Engineer: The target is the head-to-tail stopper from Streptomycetaceae, and the binder is a nanobody.

Target sequence: MSLLDGGPDTVTVYPAGPVQPDGTRGPEGPPVTVRCRVQPSSSEEAGQLGYVDVTLYRVIARQLPAGPWSRAVWRGRDWTVVGEPKRHGGSARTRHDTAMIRRR

Starting nanobody: QVQLQESGGGLVQAGGSLRLSCAASGRTSSIIYMGWYRQAPGKEREFVATIFLLGGTEYADSVKGRFTISRDNAKNTVYLQMNSLKPEDTAVYYCAAESLYGPYRGGGPGDFEYWGQGTQVTVSS

Predicted complex (target, then binder):
């Protein structure tokens, strides 16, 4: 087992439904709870807009069944997956997914 | 705060191609999504394509394989390349954008924080 299998955080992901003709999402998929590591991400705008707040976090997990707009629950708050999660290849020891999330 | 300006609309024959541009100005560094919507006379505005600035694209089923959304970060510009155009593609095309710091809006028409004025695309048969 690698360190990627035992991260200190837990996120529950509700997969986003399919995009509809009006641009909204259909029903969310069943939730999946994932062990992960969640790290704050700096923003180039922090100094101008929000040196009071950093709203973007990086989730690092072995497998993250999420896509753009998926709802994530972490630390009792709702978050939205921003963009396509990155699927990092490599050995069985190093393979992992990363996603960026923003507060809802 | 963010202004969006569409260009590239016009009249084109069925089967033809057209490229729309959307230039963003103002406080553009906080933009995380940009997209295209369209509205034909007498119809509701409909989703066309979205590009996620952190990676990924989505398309309406009606345009998949014919339209391509792309981005030039250096110029804060998003493009919509429209190929194999059909009369059904005739509409006013709107650019839209969402910022990192805006409240969550649910992802539908009218949910985007910023909208352009629109550019007309007319596809003749």
């Amino acid at each position: 087992m690698s360190l990627l299998d035992g991260g200190p955080d837990t996120v529950t992901v509700y997969p986003a439904g399919p995009v509809q003709p009006d641009g909204t999402r259909g029903p969310e998929g069943p939730p999946v709870t994932v062990r992960c590591r969640v790290q704050p991400s700096s923003s180039e705008e922090a100094g101008q807009l929000g040196y009071v707040d950093v709203t973007l976090y990086r989730v690092i997990a072995r497998q993250l069944p999420a896509g753009p707009w998926s709802r994530a629950v972490w630390r009792g708050r709702d978050w939205t997956v921003v963009g396509e999660p990155k699927r990092h290849g490599g050995s069985a020891r190093t393979r992992h997914d990363t996603a960026m999330i923003r507060r809802r | 705060q963010v202004q969006l300006q569409e260009s590239g609309g016009g009249l084109v024959q069925a089967g033809g191609s057209l490229r729309l541009s959307c230039a963003a100005s103002g406080r553009t560094s906080s933009i995380i999504y940009m997209g295209w919507y369209r509205q034909a006379p007498g119809k509701e505005r409909e989703f066309v394509a979205t590009i996620f600035l952190l990676g990924g694209t989505e398309y309406a089923d009606s345009v998949k394989g014919r339209f391509t959304i792309s981005r030039d970060n250096a110029k804060n510009t998003v493009y919509l390349q429209m190929n194999s155009l059909k009369p059904e593609d005739t509409a006013v095309y709107y650019c839209a954008a969402e910022s990192l710091y805006g409240p969550y809006r649910g992802g539908g028409p009218g949910d985007f924080e910023y909208w352009g004025q629109g550019t007309q695309v007319t596809v003749s048969s």

Where do they meet?

Analyst: On a patch of target strands and loops that includes Val19 to Arg25, Trp69, Val82 to Glu84, and Arg102. Numbering runs sequentially along each chain. Every structure and binding effect here is computed rather than measured.

Engineer: With the starting nanobody as the working design, what does Tyr104 to Arg in CDR3 do?

Analyst: Predicted binding is greatly reduced. The tyrosine lies against target Trp69 and Arg104, and the variant has no reliable pose. Trading an aromatic ring for a positive charge beside a target arginine probably costs packing and adds repulsion.

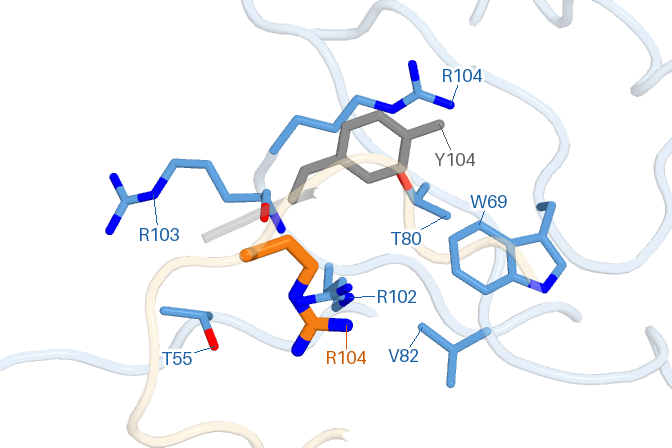
Binder Tyr104 (gray) to Arg (orange), overlaid on the earlier pose, with target residues including Trp69 and Arg104 in blue. In every panel, a dashed line is a polar contact in that particular model; the text counts only contacts that most of the models share.

Engineer: And Gly108 to Tyr, in the same loop?

Analyst: That is predicted to weaken binding sharply. The glycine only grazes target Asp22, Gly23 and Thr24. The variant cannot be placed with confidence, perhaps because the loop needs glycine's small size or flexibility.

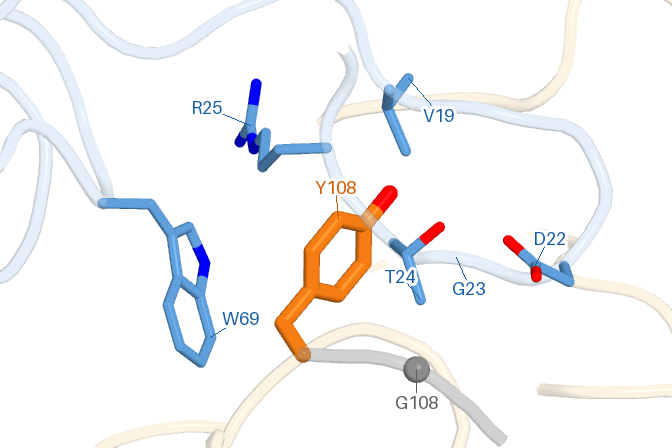
Gly108 to Tyr, overlaid on the earlier pose near target Asp22, Gly23 and Thr24.

Engineer: What about Glu58 to Asp in CDR2?

Analyst: The modelled interaction gets weaker. Glu58 forms a salt bridge with target Arg25. Aspartate keeps the charge but is one carbon shorter, so it may reach poorly, though its pose is too uncertain to confirm that.

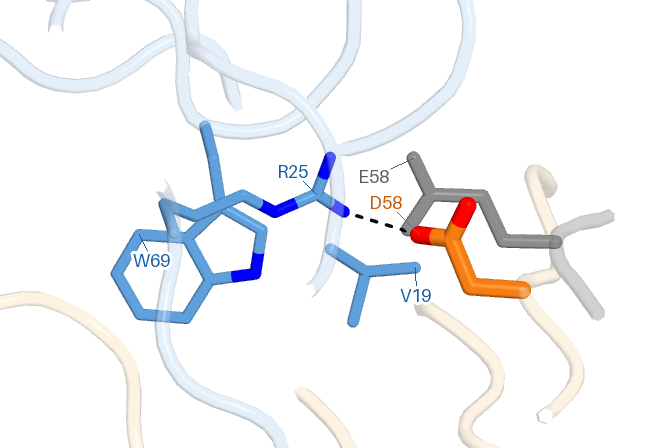
Glu58 to Asp, with target Val19, Arg25 and Trp69.

Engineer: How does Tyr104 to Pro fare?

Analyst: It is expected to reduce affinity, and no dependable pose emerges. Proline restricts the backbone and offers little surface to target Trp69 and Arg104. As with arginine, losing the aromatic ring is a plausible cause.

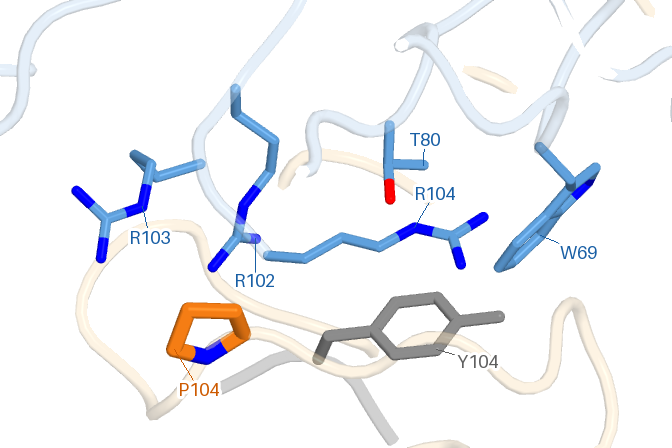
Tyr104 to Pro, with target Trp69, Arg102 and Arg104.

Engineer: What happens with Phe52 to His in CDR2?

Analyst: Predicted binding falls steeply. Phe52 rests on target Pro68, Trp69 and Gly83, a largely nonpolar surface. The variant's placement is unclear, but a smaller, more polar ring probably suits that surface less well.

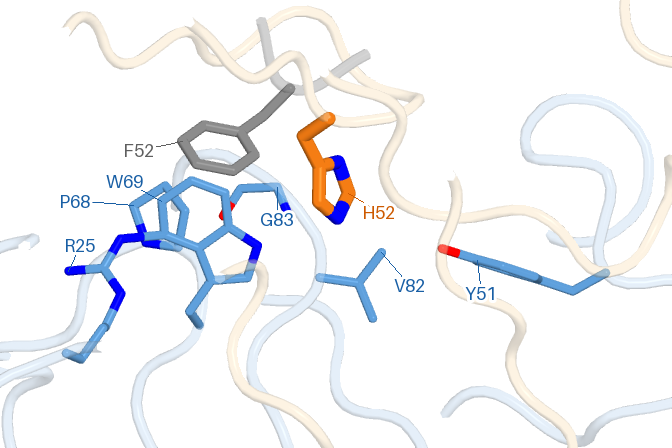
Phe52 to His, beside target Pro68, Trp69 and Gly83.

Engineer: And Glu58 to Gln?

Analyst: The modelled interaction gets much weaker, with no trustworthy pose. Glutamine has glutamate's length without its charge. Together with the aspartate round, this suggests that pairing with target Arg25 takes both reach and a negative charge.

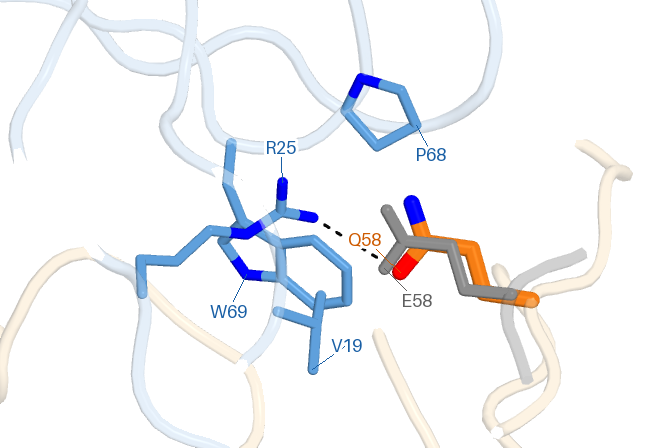
Glu58 to Gln, near target Val19 and Arg25.

Engineer: What does Gly56 to Asn do in CDR2?

Analyst: It is expected to reduce affinity greatly. Gly56 makes only glancing contact with target Glu84, and the variant's pose is unresolved, so contacts do not explain the loss. The loop may depend on glycine's backbone freedom.

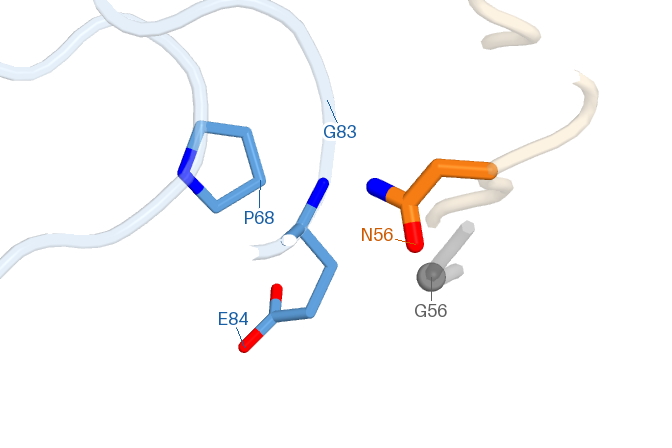
Gly56 to Asn, with target Pro68, Gly83 and Glu84.

Engineer: And next door, Gly55 to Asp?

Analyst: Predicted binding is reduced. Gly55 shares a backbone hydrogen bond with target Glu84. The variant has no convincing pose, but an acid beside that glutamate could be repelled, or could strain the turn. The starting nanobody remains the working design.

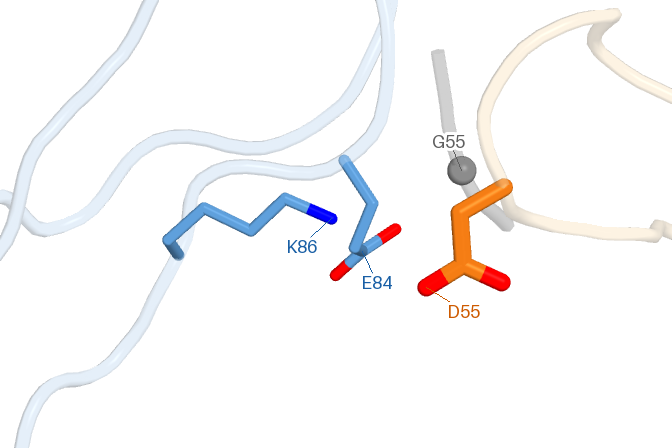
Gly55 to Asp, beside target Glu84 and Lys86.

Engineer: What about Leu54 to Phe, also in CDR2?

Analyst: Predicted binding is improved, and Phe54 enters the working design. Leucine lies against target Val82 and Met100, whereas phenylalanine meets target Lys86. The backbone hydrogen bond with target Glu84 passes from binder Gly55 to Leu53. Binder Tyr33 also gains packing and a hydrogen bond with the backbone of target Gly83. The larger ring seems to reseat the loop, so the benefit may extend beyond its own contact.

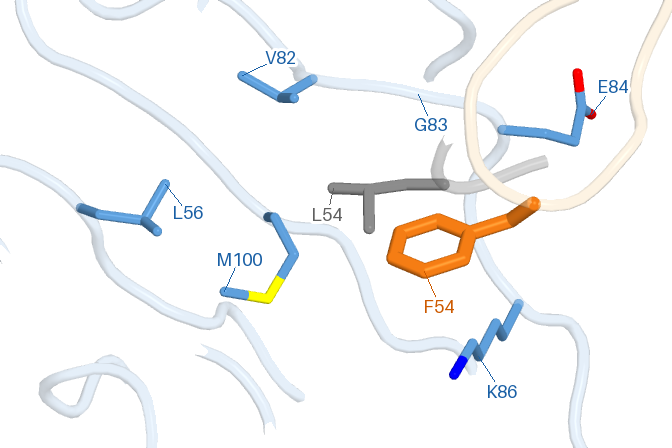
Leu54 to Phe, among target Val82, Glu84, Lys86 and Met100.

Engineer: From there, how does Ser29 to Phe in CDR1 fare?

Analyst: It is predicted to weaken binding. Serine just skims target Gln48, Leu49 and Gly50, and phenylalanine only skims the latter two. Binder Tyr33 also loses its packing against target Gly83. The added nonpolar surface apparently finds nowhere to bury itself.

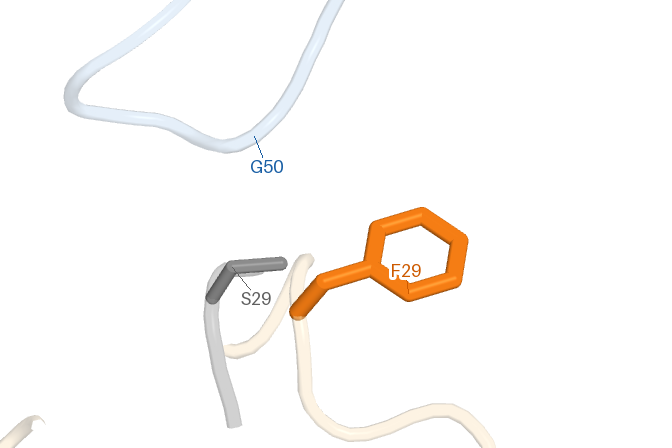
Ser29 to Phe, near target Gly50.

Engineer: What comes of Phe54 to Lys?

Analyst: A large loss in predicted binding. The ring that lies against target Lys86 gives way to a like charge, and the pose becomes uncertain. Across leucine, phenylalanine and lysine, this position appears to prefer nonpolar bulk.

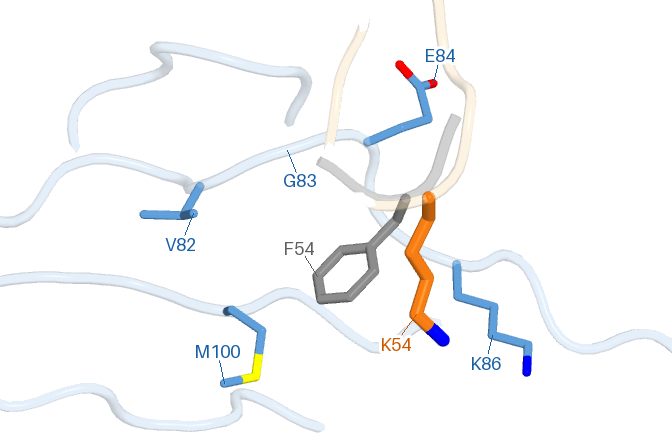
Phe54 to Lys, with target Glu84, Lys86 and Met100.

Engineer: And Leu100 to Arg in CDR3?

Analyst: The modelled interaction gets far weaker. The backbone of Leu100 hydrogen-bonds to target Arg102. Arginine could in principle keep that bond, but it would bring two positive charges together. Without a reliable pose, repulsion remains an inference.

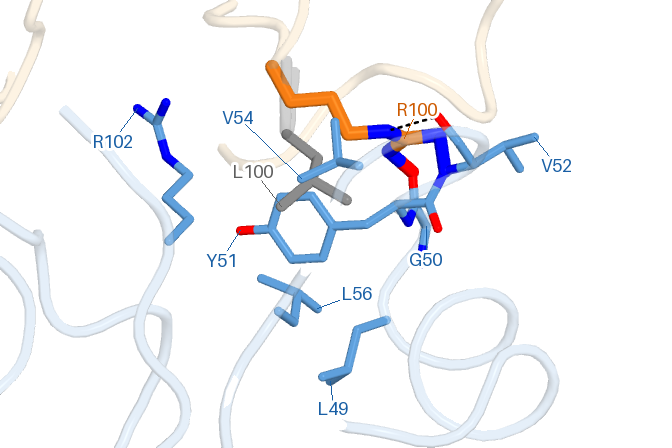
Leu100 to Arg, with target Leu49, Leu56 and Arg102.

Engineer: What does Glu58 to Ala do?

Analyst: Predicted binding is sharply reduced. In the working design, Glu58 touches target Val19 as well as pairing with Arg25. Alanine lacks both length and charge, and gives no settled pose, in keeping with the other substitutions here.

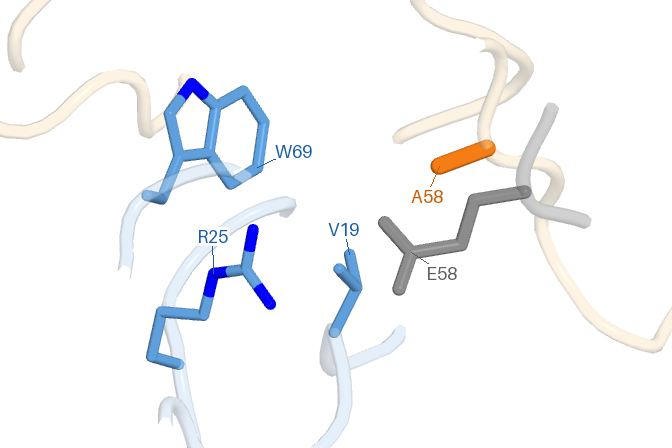
Glu58 to Ala, with target Val19, Arg25 and Trp69.

Engineer: How about Pro109 to Ala in CDR3?

Analyst: It is expected to enhance affinity, so Ala109 joins Phe54 in the working design. Both proline and alanine sit against target Gly23, but alanine adds a backbone-to-backbone hydrogen bond with it. Proline has no amide hydrogen to donate, which likely explains the difference. Binder Leu100 also gains contact with target Val82.

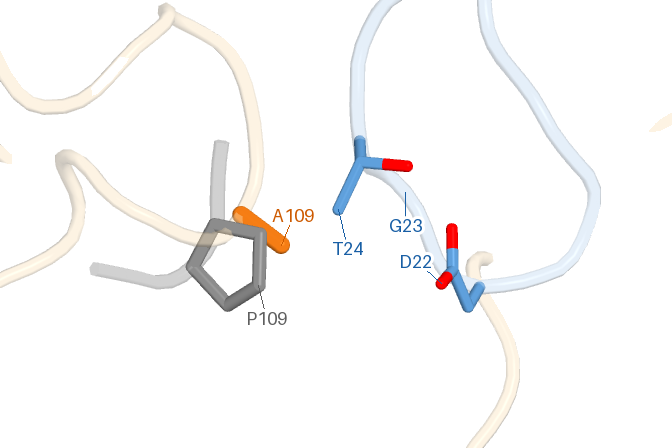
Pro109 to Ala, beside target Asp22, Gly23 and Thr24.

Engineer: What happens with Thr50 to Ile in CDR2?

Analyst: The modelled interaction weakens greatly. Threonine hardly reaches target Trp69, while isoleucine presses against it. Binder Tyr101 gains contact with target Tyr51 but loses its hydrogen bond to the backbone of target Val52, and binder Glu58 comes off target Val19. The extra bulk may shift the binder enough to spoil contacts elsewhere.

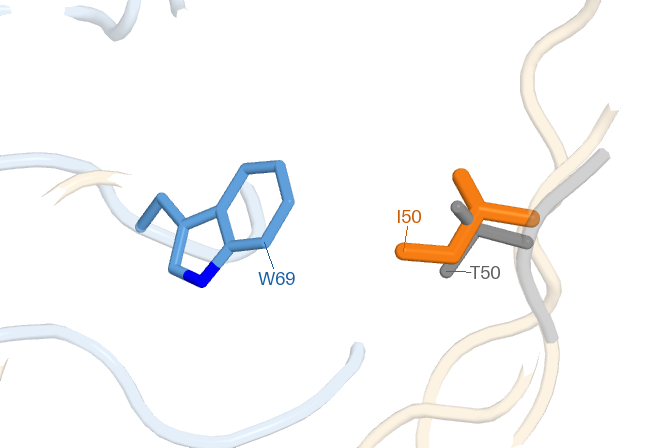
Thr50 to Ile, next to target Trp69.

Engineer: And Ala109 to Tyr?

Analyst: That substitution is predicted to weaken binding substantially. Tyrosine keeps the packing and backbone bond with target Gly23, reaches target Val19 and Trp69, and hydrogen-bonds to target Arg25. Binder Tyr33 gains a bond to the backbone of target Val81, while binder Tyr101 loses its bond to target Val52. These contacts do not readily explain so large a loss, though the ring may be costly to accommodate.

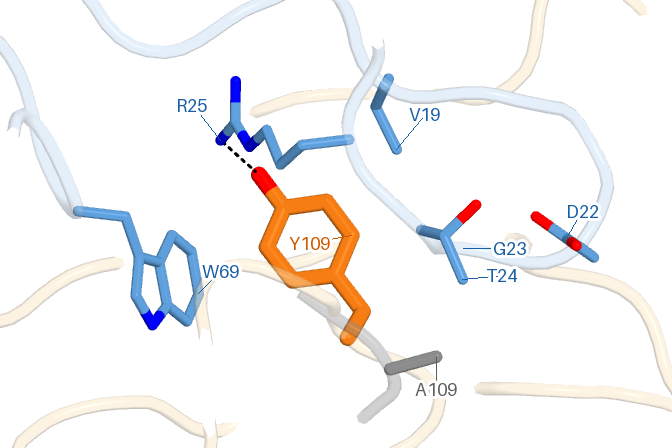
Ala109 to Tyr, among target Val19, Gly23, Arg25 and Trp69.

Engineer: What about Phe112 to Gly in CDR3?

Analyst: Expected affinity drops a long way. Phe112 lies against target Trp69, and glycine keeps no steady contact. Binder Glu98 and Tyr104 pick up packing on that tryptophan, but Glu98 loses its hydrogen bond to it and its salt bridge with target Arg102. Binder Tyr33 also loses packing on target Gly83. The phenylalanine probably helps hold its neighbors in position.

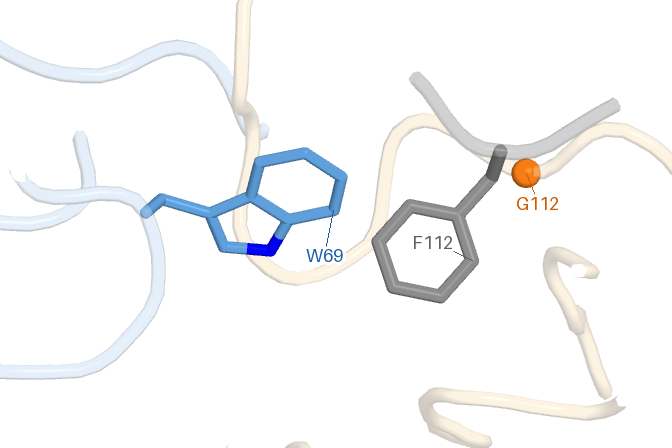
Phe112 to Gly, beside target Trp69.

Engineer: How does Gly108 to Tyr fare on this working design?

Analyst: Predicted binding is again greatly reduced. Glycine lightly brushes target Gly23, Arg25 and Trp69, while tyrosine finds no lasting contact. Binder Glu98 loses its bonds to target Trp69 and Arg102, and binder Tyr33 trades packing on target Gly83 for a hydrogen bond to the backbone of target Val81. Losses in both backgrounds suggest that tyrosine here disturbs the shape of CDR3.

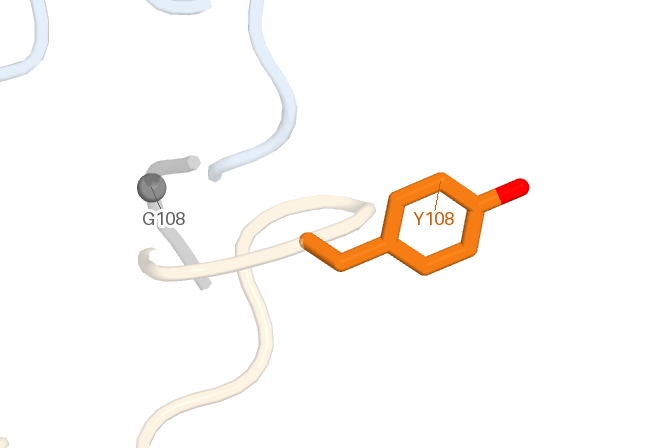
Gly108 to Tyr, with the old binder overlaid on the new pose and no target residue close enough to draw.

Engineer: Which design comes out best overall?

Analyst: The one carrying Leu54 to Phe and Pro109 to Ala. Its predicted binding is greatly improved over the start, and its interface is modelled with confidence.

Final nanobody: QVQLQESGGGLVQAGGSLRLSCAASGRTSSIIYMGWYRQAPGKEREFVATIFLFGGTEYADSVKGRFTISRDNAKNTVYLQMNSLKPEDTAVYYCAAESLYGPYRGGGAGDFEYWGQGTQVTVSS

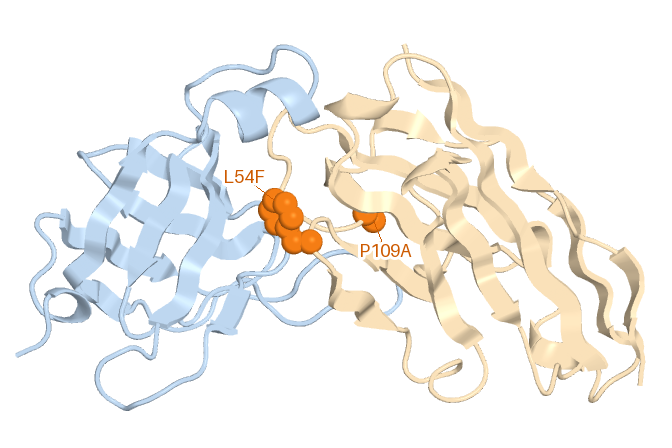
The whole final complex, with the target pale blue, the binder pale orange, and the Phe54 and Ala109 side chains as orange spheres.

Engineer: So what does this target want from a binder?

Analyst: The predictions favor aromatic side chains at binder positions 52 and 112 against target Trp69, and at 104 against target Arg104. They also favor binder Phe54, which in the final complex rests on target Gly83 and Met100. Position 58 does best as glutamate, paired with target Arg25, and 109 as a small residue whose backbone can bond to target Gly23. Binder Tyr33, Phe47, Leu53, Glu98 and Tyr101 supply further modelled bonds, though no round tests them directly.

The predictions also favor keeping binder Leu100 and the glycines at 55, 56 and 108. They argue against positive charge at binder positions 54, 100 and 104, each near a basic target residue, and against added bulk at 29, 50, 108 and 109, even where it creates new contacts.